Nanobody design against an Hpt domain-containing protein from Nisaea

Our target is an Hpt domain-containing protein from Nisaea, possibly just one domain of it: MSPAVLRRLEAVVNESRERFVVDLAGRLRTLRAAVQELIDGNMEQRDLLSLVFDESLQIKGMGGTIGYNVLSLIATTLNDFVTGRTKIGRIQFEILQLHIDAMYVVIADRITDNGGILEDQVLSGLRTAVRKFG

Our starting binder is a nanobody of 118 residues: EVQLVESGGGLVQAGGSLRLSCAASGSIGNSIFMRWYRQAPGKQRELVASITSSGNIDYVDSVKGRFTISRDNAENTLYLQMNSLKPEDTAVYYCWDFSKGSRSNSYWGQGTQVTVSS

Modelled complex:
Amino acid sequence: MSPAVLRRLEAVVNESRERFVVDLAGRLRTLRAAVQELIDGNMEQRDLLSLVFDESLQIKGMGGTIGYNVLSLIATTLNDFVTGRTKIGRIQFEILQLHIDAMYVVIADRITDNGGILEDQVLSGLRTAVRKFG
Amino acid sequence: EVQLVESGGGLVQAGGSLRLSCAASGSIGNSIFMRWYRQAPGKQRELVASITSSGNIDYVDSVKGRFTISRDNAENTLYLQMNSLKPEDTAVYYCWDFSKGSRSNSYWGQGTQVTVSS
């Protein structure tokens, strides 16, 4: 494979990764907006939880595909947390918000697989919160 | 961006019917939730009916069996068929859309007045 062809292929891959990141950020903005609509009294818990289930499942799959395995793990934990729920209390709602915010941090920094101490601490903190208060 | 325009309100006698329309500019294919709300004078706005992009439909108990929400994707329009109207249904009816958006996700129409006389 010529160096020029390889460079063109790498450019296509990088552009695709950037498009996925933009799409993921859009999904997280949507989840944050839905949380705000719940706070404002314009959305019901059942609908928020259904949306969080659907979007976290998509984020889980997309994160793994583009090399954001920490994002995929956070999305998995959130998906498991909301599975089968139609109501949550205040503390569970805060846990849900923490997962969304954690995914924002990961996307904003564009952290790739092979996560460091910060990523491990984020994952550990989220899983502890779910275990203790879930 | 999405703009919502309600129509079909008016004055009707109790027991009568009205069909509200909410025309959406842009594609409602990005819509996740569409809802009708109503607000009577001096009262808080309340949910009336909702429909999701997957077709799940819900109603507040006071309108079940009398109101029907539906959407027409080809015309980008949300409907509320209101039958057996009661004076208690008198309100401004608002369309609300929550969609996958570039800059905003929540959009409100300006409302249409429904007045039910006894």

The site is mostly helical. It takes in the target's Val22, Ala25, Gly26, Arg29, Thr30, Ala33, Ala34 and Glu37, continues through a loop carrying Asn42 and Met43, and returns to helix at Asp47, Leu51 and Glu55. The starting nanobody lays CDR3 along the stretch from Arg29 to Glu37, while CDR1 and part of the framework meet the loop and the helix beyond it.

Every structure and binding effect here comes from prediction, and none has been measured. Nanobody residues are numbered sequentially along the chain, without an antibody numbering scheme. Each mutant is made from the current lead, the best design so far, and compared with it.

Mutant 1. We begin in the nanobody's CDR3 with Phe98 to Lys, Ser102 to Gln, Asn105 to Met and Ser106 to Tyr, and the mutant scores below the starting design. In that design, Phe98 rests against the target's Thr30, Ala33, Ala34, Glu37 and Met43. The backbone of Ser102 hydrogen-bonds to Arg29, while Asn105 and Ser106 bond to Thr30 and Glu37, respectively. The mutant has no reliable placement, so we cannot read its contacts. Putting a charge on a largely nonpolar patch is plausibly costly, but any of the four mutations could contribute.

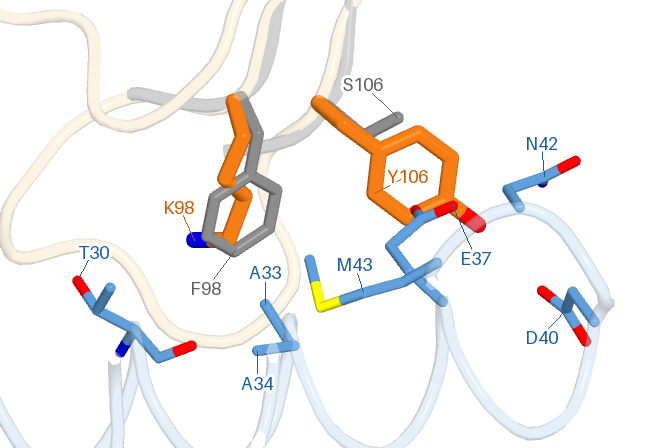
Phe98 to Lys and Ser106 to Tyr are laid onto the earlier pose near Ala33, Ala34, Glu37 and Met43, with old side chains gray, new ones orange and target residues blue. The close-ups each come from a single predicted structure, whose polar contacts are dashed; the text goes by what most predictions agree on, which may be fewer bonds.

Mutant 2. Next come Ile32 to Leu and Phe33 to Lys in CDR1, with Gly101 to Asn and Ser102 to Arg in CDR3. Predicted binding is weaker. In the current lead, Ile32 touches the target's Leu51, Phe33 covers Met43, Asp47 and Leu51, and positions 101 and 102 bond to Arg29 through their backbones. The new complex is too uncertain to inspect, though we may suspect the lost ring, or the arrival of an arginine near the target's own Arg29.

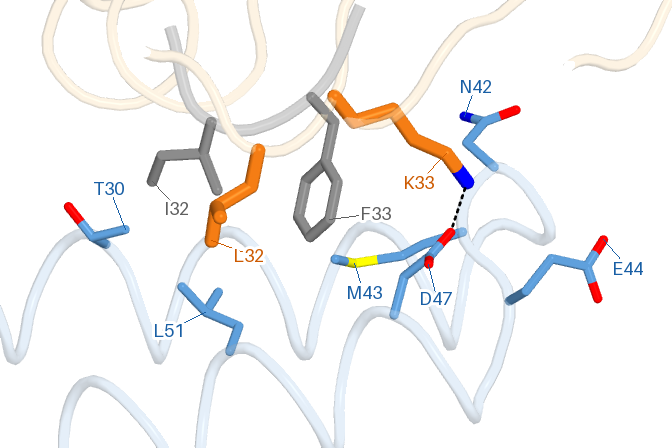
Phe33 to Lys and Ile32 to Leu are shown with the target's Met43, Asp47 and Leu51.

Mutant 3. With Phe33 to Tyr and Ser102 to Gln, predicted affinity falls. Tyrosine adds a hydroxyl to the ring that lies on the target's Met43, Asp47 and Leu51, and glutamine lengthens a residue that meets Arg29 through its backbone. Both are modest changes, yet no dependable pose emerges, and the old contacts do not tell us why.

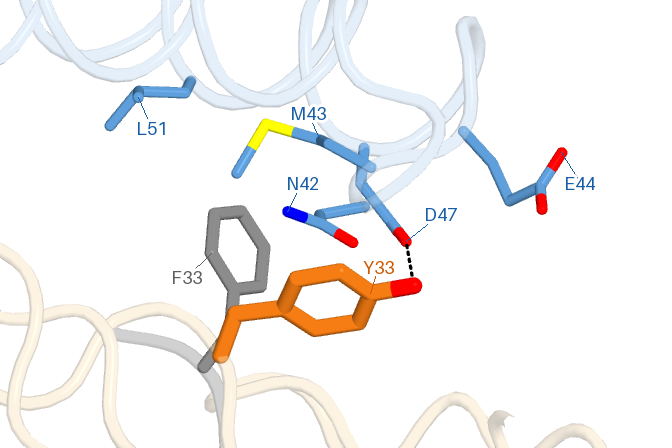
Phe33 to Tyr appears beside the target's Met43, Asp47 and Leu51.

Mutant 4. Pairing Phe98 to Met with Asn105 to Ser gives a mutant that scores below the current lead. Methionine is hydrophobic, but it lacks the flat, rigid face that Phe98 presents to the target around Ala33 and Ala34. Serine may be too short to keep the bond from Asn105 to Thr30. With the placement uncertain, both remain conjectures, and we keep the starting design.

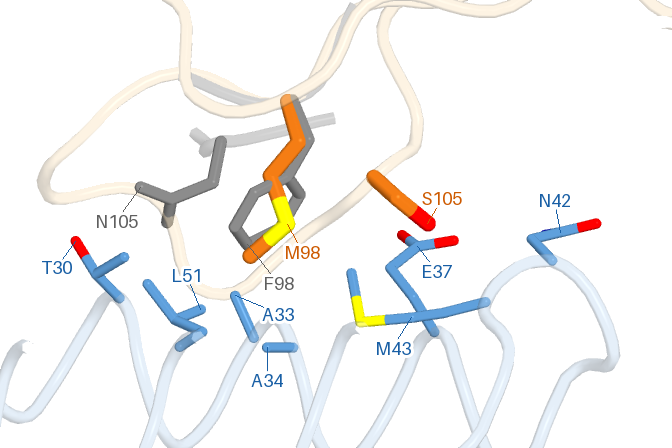
Phe98 to Met and Asn105 to Ser are laid onto the earlier pose near Thr30, Ala33, Ala34 and Met43.

Mutant 5. Now we combine Arg35 to Lys in CDR1 with Ser106 to Ala in CDR3, and predicted affinity rises sharply. Arg35 makes a salt bridge with the target's Asp47 and a hydrogen bond to the backbone of Asn42; in this model, Lys35 keeps only the bridge. Ala106 gives up serine's hydrogen bond to Glu37 but still sits against it, and the nanobody's Trp96 gains contact with Asn42. Lost hydrogen bonds hardly explain so large a gain, although slimmer side chains may let the surfaces settle together. Both mutations go forward into a new lead.

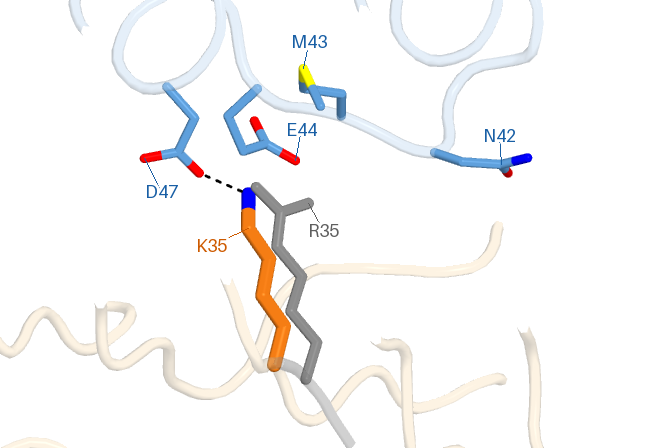
Arg35 to Lys is shown with the target's Asn42, Met43, Glu44 and Asp47.

Mutant 6. Phe98 to Tyr, together with Ala106 to Tyr, makes predicted binding much weaker. The first mutation brings a hydroxyl to the patch around the target's Ala34 and Met43, where it may find no partner. The second puts a large ring where a methyl group meets Glu37. Crowding is a reasonable guess, but there is no trustworthy structure to check it against.

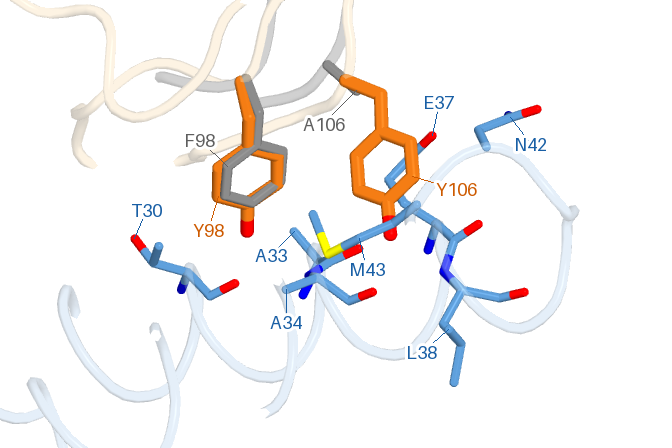
Phe98 to Tyr and Ala106 to Tyr are laid onto the earlier pose near Ala34, Glu37 and Met43.

Mutant 7. Here we take Asn105 to Gly and Ala106 to Asn, and the result scores far below the current lead. Glycine removes the side chain now resting on the target's Ala33, while asparagine adds bulk and polarity against Glu37. The binder's position is unresolved. A tight space at 106 would fit both this result and the tyrosines tried there, though none of these mutants isolates that position.

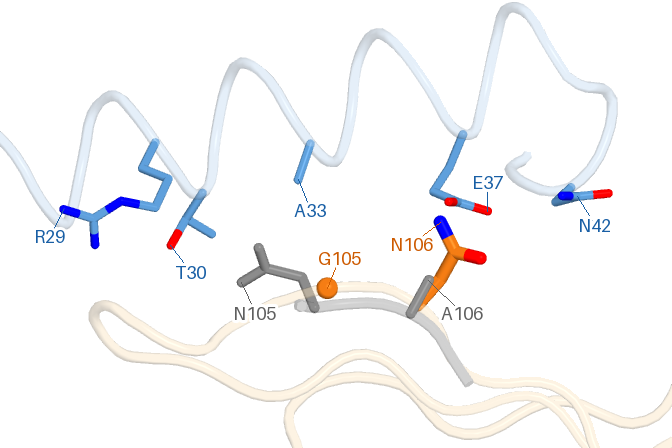
Asn105 to Gly and Ala106 to Asn are laid onto the earlier pose near Thr30, Ala33 and Glu37.

Mutant 8. When we combine Ser102 to Gln with Ser104 to Ala, predicted binding is stronger. In the current lead, Ser102 only grazes the target's Arg29, and Ser104 has no consistent partner. Gln102 reaches Val22, lying against it and hydrogen-bonding to its backbone. Ala104 packs against Arg29 and Thr30, and both new residues bond to Arg29 through their backbones.

The rest of CDR3 adjusts too. The nanobody's Lys100 leaves the like charge of Arg27 and settles on Thr30, the backbone of Gly101 bonds to Thr30, and Asn105 loosens from Ala33. The loop seems to fit the helix better, and this becomes the current lead. Notice that Gln102 also appears in mutants 1 and 3, so its value may depend on the mutations around it.

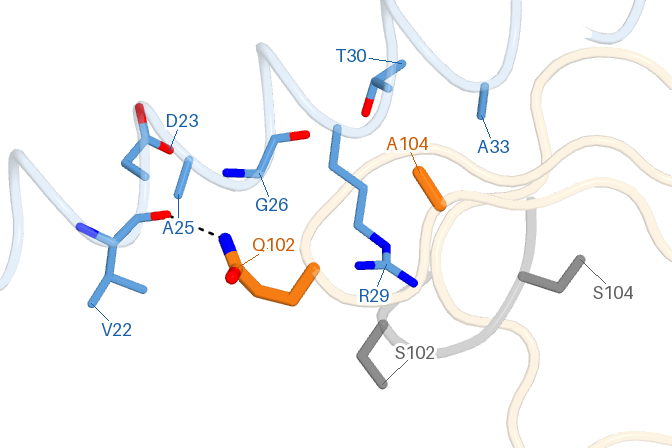
Ser102 to Gln and Ser104 to Ala are shown with the target's Val22, Gly26, Arg29 and Thr30.

Mutant 9. For Asp58 to Gln in CDR2, with Gln102 to Arg, predicted affinity falls steeply. Neutral glutamine cannot make the salt bridge that Asp58 forms with the target's Arg46. Arginine, meanwhile, replaces the amide that bonds to Val22 and brings positive charge near Arg29. Either could matter, and no convincing pose helps us choose.

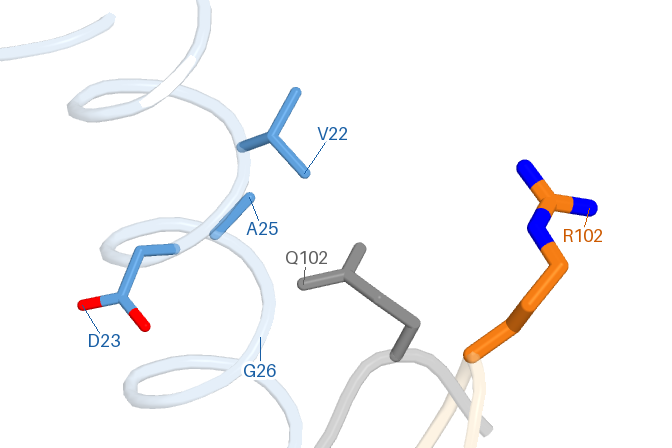
Gln102 to Arg is laid onto the earlier pose near Val22, Asp23, Ala25 and Gly26.

Mutant 10. This mutant carries Ile32 to Leu, Lys100 to Asn, Gly101 to Arg and Ala104 to Val, and it scores far below the current lead. Ile32 lies on the target's Leu51, while the other three residues all meet Thr30. The mutant cannot be placed with confidence. Enlarging positions 101 and 104 could push CDR3 off the helix, and shortening 100 could cost packing.

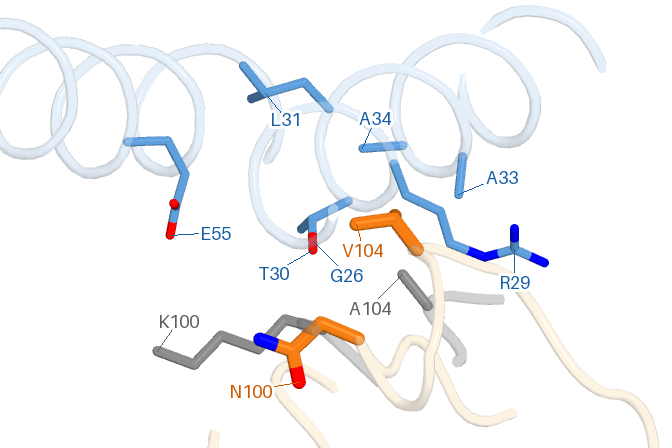
Ala104 to Val and Lys100 to Asn are laid onto the earlier pose near Gly26, Arg29 and Thr30.

Mutant 11. With Lys35 to Asn, Phe98 to Gln, Gly101 to Tyr and Ala106 to His, predicted binding is far weaker. Lys35, which in the current lead bonds to the backbone of the target's Asn42, loses length and charge. The nonpolar ring at 98 becomes a polar amide, and rings replace the small residues facing Thr30 and Glu37. So much changes, with no clear pose, that we cannot single out a cause.

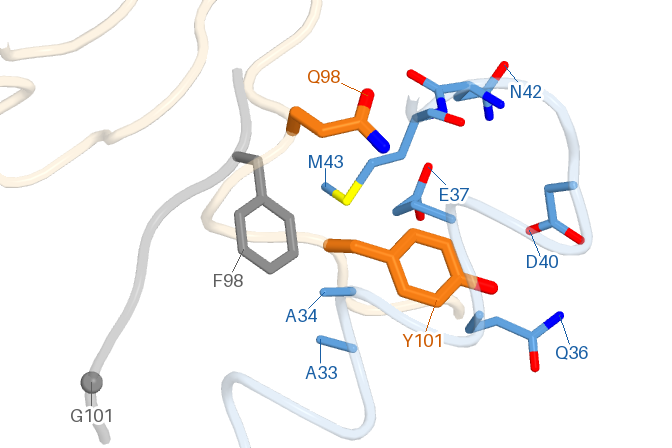
Phe98 to Gln and Gly101 to Tyr are laid onto the earlier pose near Ala33, Ala34, Glu37 and Met43.

Mutant 12. We turn to Lys100 to Leu and Gly101 to Ser, and predicted affinity falls a long way. Leucine offers a branched, uncharged side chain where lysine lies along the target's Thr30. Serine is small, but glycine can adopt backbone angles that other residues resist, and the bond from Gly101 to Thr30 may need that freedom. The modelled complex is too doubtful to confirm this.

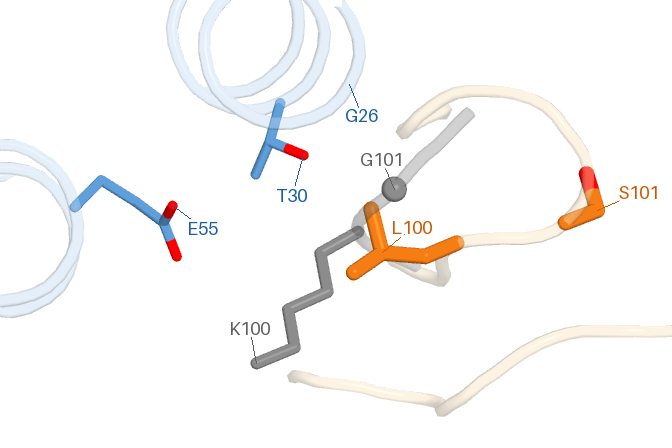
Lys100 to Leu and Gly101 to Ser are laid onto the earlier pose near Gly26, Thr30 and Glu55.

Mutant 13. The combination of Gly101 to Thr and Ala104 to Met scores far below the current lead. Both mutations add bulk where the nanobody's backbone approaches the target's Arg29 and Thr30 closely enough to hydrogen-bond. Again there is no reliable placement. The simplest inference is that this stretch of CDR3 has little room to spare.

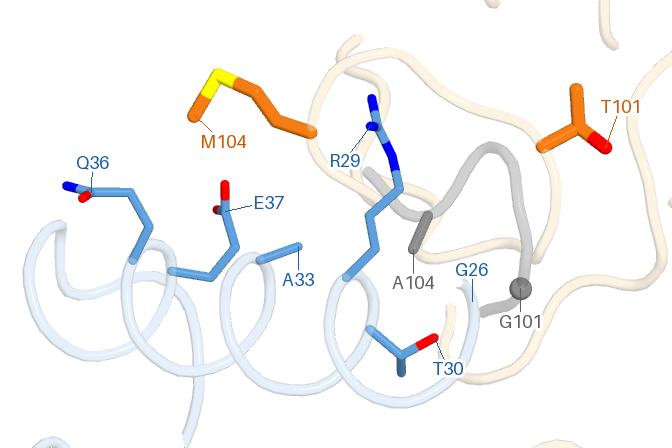
Ala104 to Met and Gly101 to Thr are laid onto the earlier pose near Arg29, Thr30 and Ala33.

Mutant 14. Now we make Ile32 to Ala, Phe33 to Tyr, Ser99 to Val and Asn105 to Gly, and predicted affinity rises. Ala32 no longer reaches the target's Leu51, and Tyr33 keeps Asp47 while letting go of Met43 and Leu51. The nanobody's Phe98 now picks up Leu51. Position 99 has no steady contact before or after, and 105 still only brushes Ala33.

Elsewhere, the framework's Tyr37 shifts its hydrogen bond from the backbone of the target's Asn42 to the side chain, and the nanobody's Trp96 loses its bond to Glu37 and its contact with Met43. Trimming position 32 may make room for Phe98, but the contacts explain the gain only partly. All four mutations enter the current lead, including Tyr33 and Gly105, each seen earlier in a losing combination.

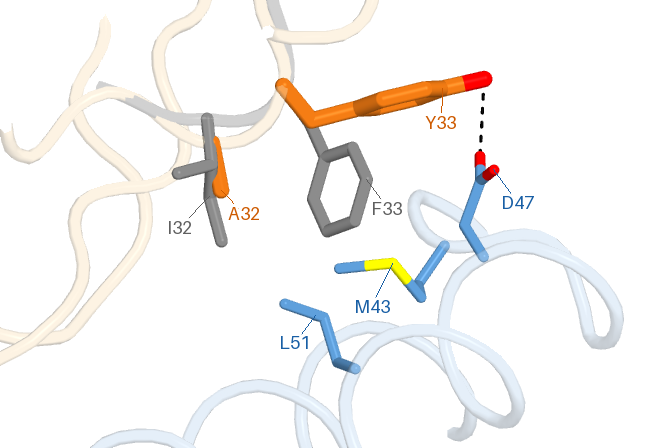
Phe33 to Tyr and Ile32 to Ala are shown with the target's Met43, Asp47 and Leu51.

Mutant 15. Phe98 to Ile, paired with Gly105 to Lys, leaves predicted binding much weaker. Phe98 now spans the target's surface from Thr30 to Leu51, and the shorter, branched isoleucine probably cannot cover it. Lysine also adds a long, charged chain beside Ala33. Without a credible pose, we cannot separate the two effects.

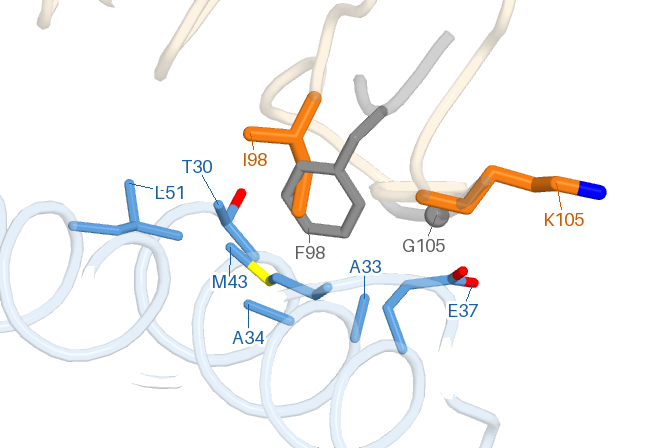
Phe98 to Ile and Gly105 to Lys appear with the target's Thr30, Ala33, Ala34, Met43 and Leu51.

Mutant 16. With Phe98 to Leu and Gly105 to Asn, the mutant scores far below the current lead, and here we can read the contacts. Leu98 keeps the target's Ala33, Ala34 and Met43 but loses Thr30, Glu37 and Leu51. Asn105 skims Ala33, just as glycine does. The nanobody's Tyr37 and Trp96 regain their bonds to the Asn42 backbone and Glu37, respectively, without rescuing the design. Since earlier leads carry Asn105, the smaller footprint at 98 is the likelier cause.

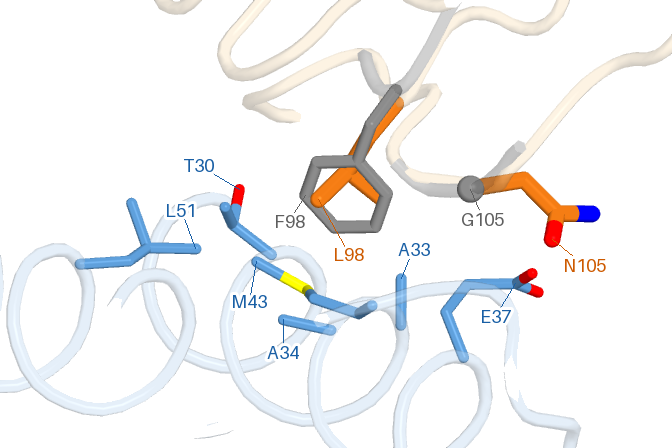
Phe98 to Leu and Gly105 to Asn are shown with the target's Thr30, Ala33, Ala34, Glu37, Met43 and Leu51.

Mutant 17. For Lys100 to Arg with Gln102 to Ala, predicted affinity falls. Arg100 rests on the target's Thr30, as lysine does. Ala102, however, loses both the packing and the hydrogen bond at Val22, and only grazes Gly26 and Arg29. That suggests glutamine's reach matters, although arginine could share the cost. Neither mutation is kept.

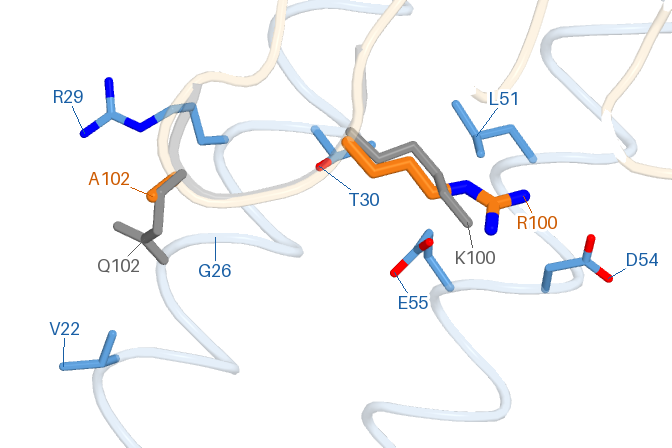
Gln102 to Ala and Lys100 to Arg appear with the target's Val22, Gly26, Arg29 and Thr30.

The best design overall is mutant 14, which also inherits the mutations of mutants 5 and 8. It has a confidently modelled interface, and its predicted binding is far stronger than that of the starting nanobody. Here is its sequence: EVQLVESGGGLVQAGGSLRLSCAASGSIGNSAYMKWYRQAPGKQRELVASITSSGNIDYVDSVKGRFTISRDNAENTLYLQMNSLKPEDTAVYYCWDFVKGQRAGAYWGQGTQVTVSS

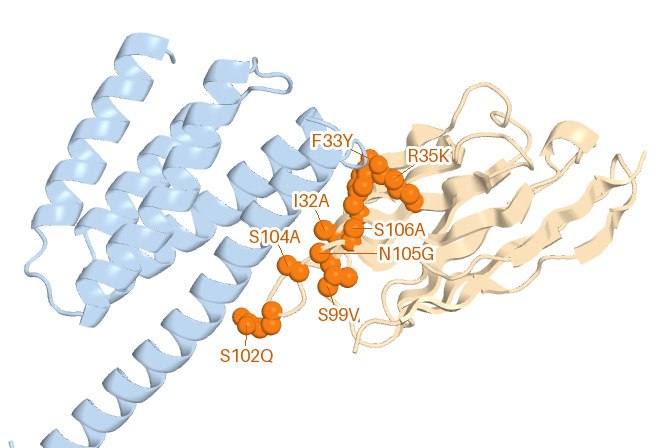
The whole final complex is shown with the target pale blue, the binder pale orange and the side chains that differ from the start as orange spheres.

So what does this target want? Remembering that every mutant changes several residues at once, the predictions favor phenylalanine at nanobody position 98, covering the target's Thr30, Ala33, Ala34, Glu37, Met43 and Leu51. Around it, they favor a CDR3 that lies close to the helix: Lys100 and Gly101 at Thr30, Ala104 against Arg29 and Thr30, and Ala106 against Glu37. At 102, they favor the long, neutral glutamine, which reaches Val22 and its backbone.

At the other end of the site, the preferred design meets the target's Asn42 with hydrogen bonds from Lys35 and Tyr37 and packing from Trp96, while Tyr33 lies on Asp47. Positions 32 and 105 can be small and need little direct contact. The predictions argue against replacing Phe98, even with another hydrophobic or aromatic residue, against adding bulk at 101, 104 or 106, and against arginine or alanine at 102.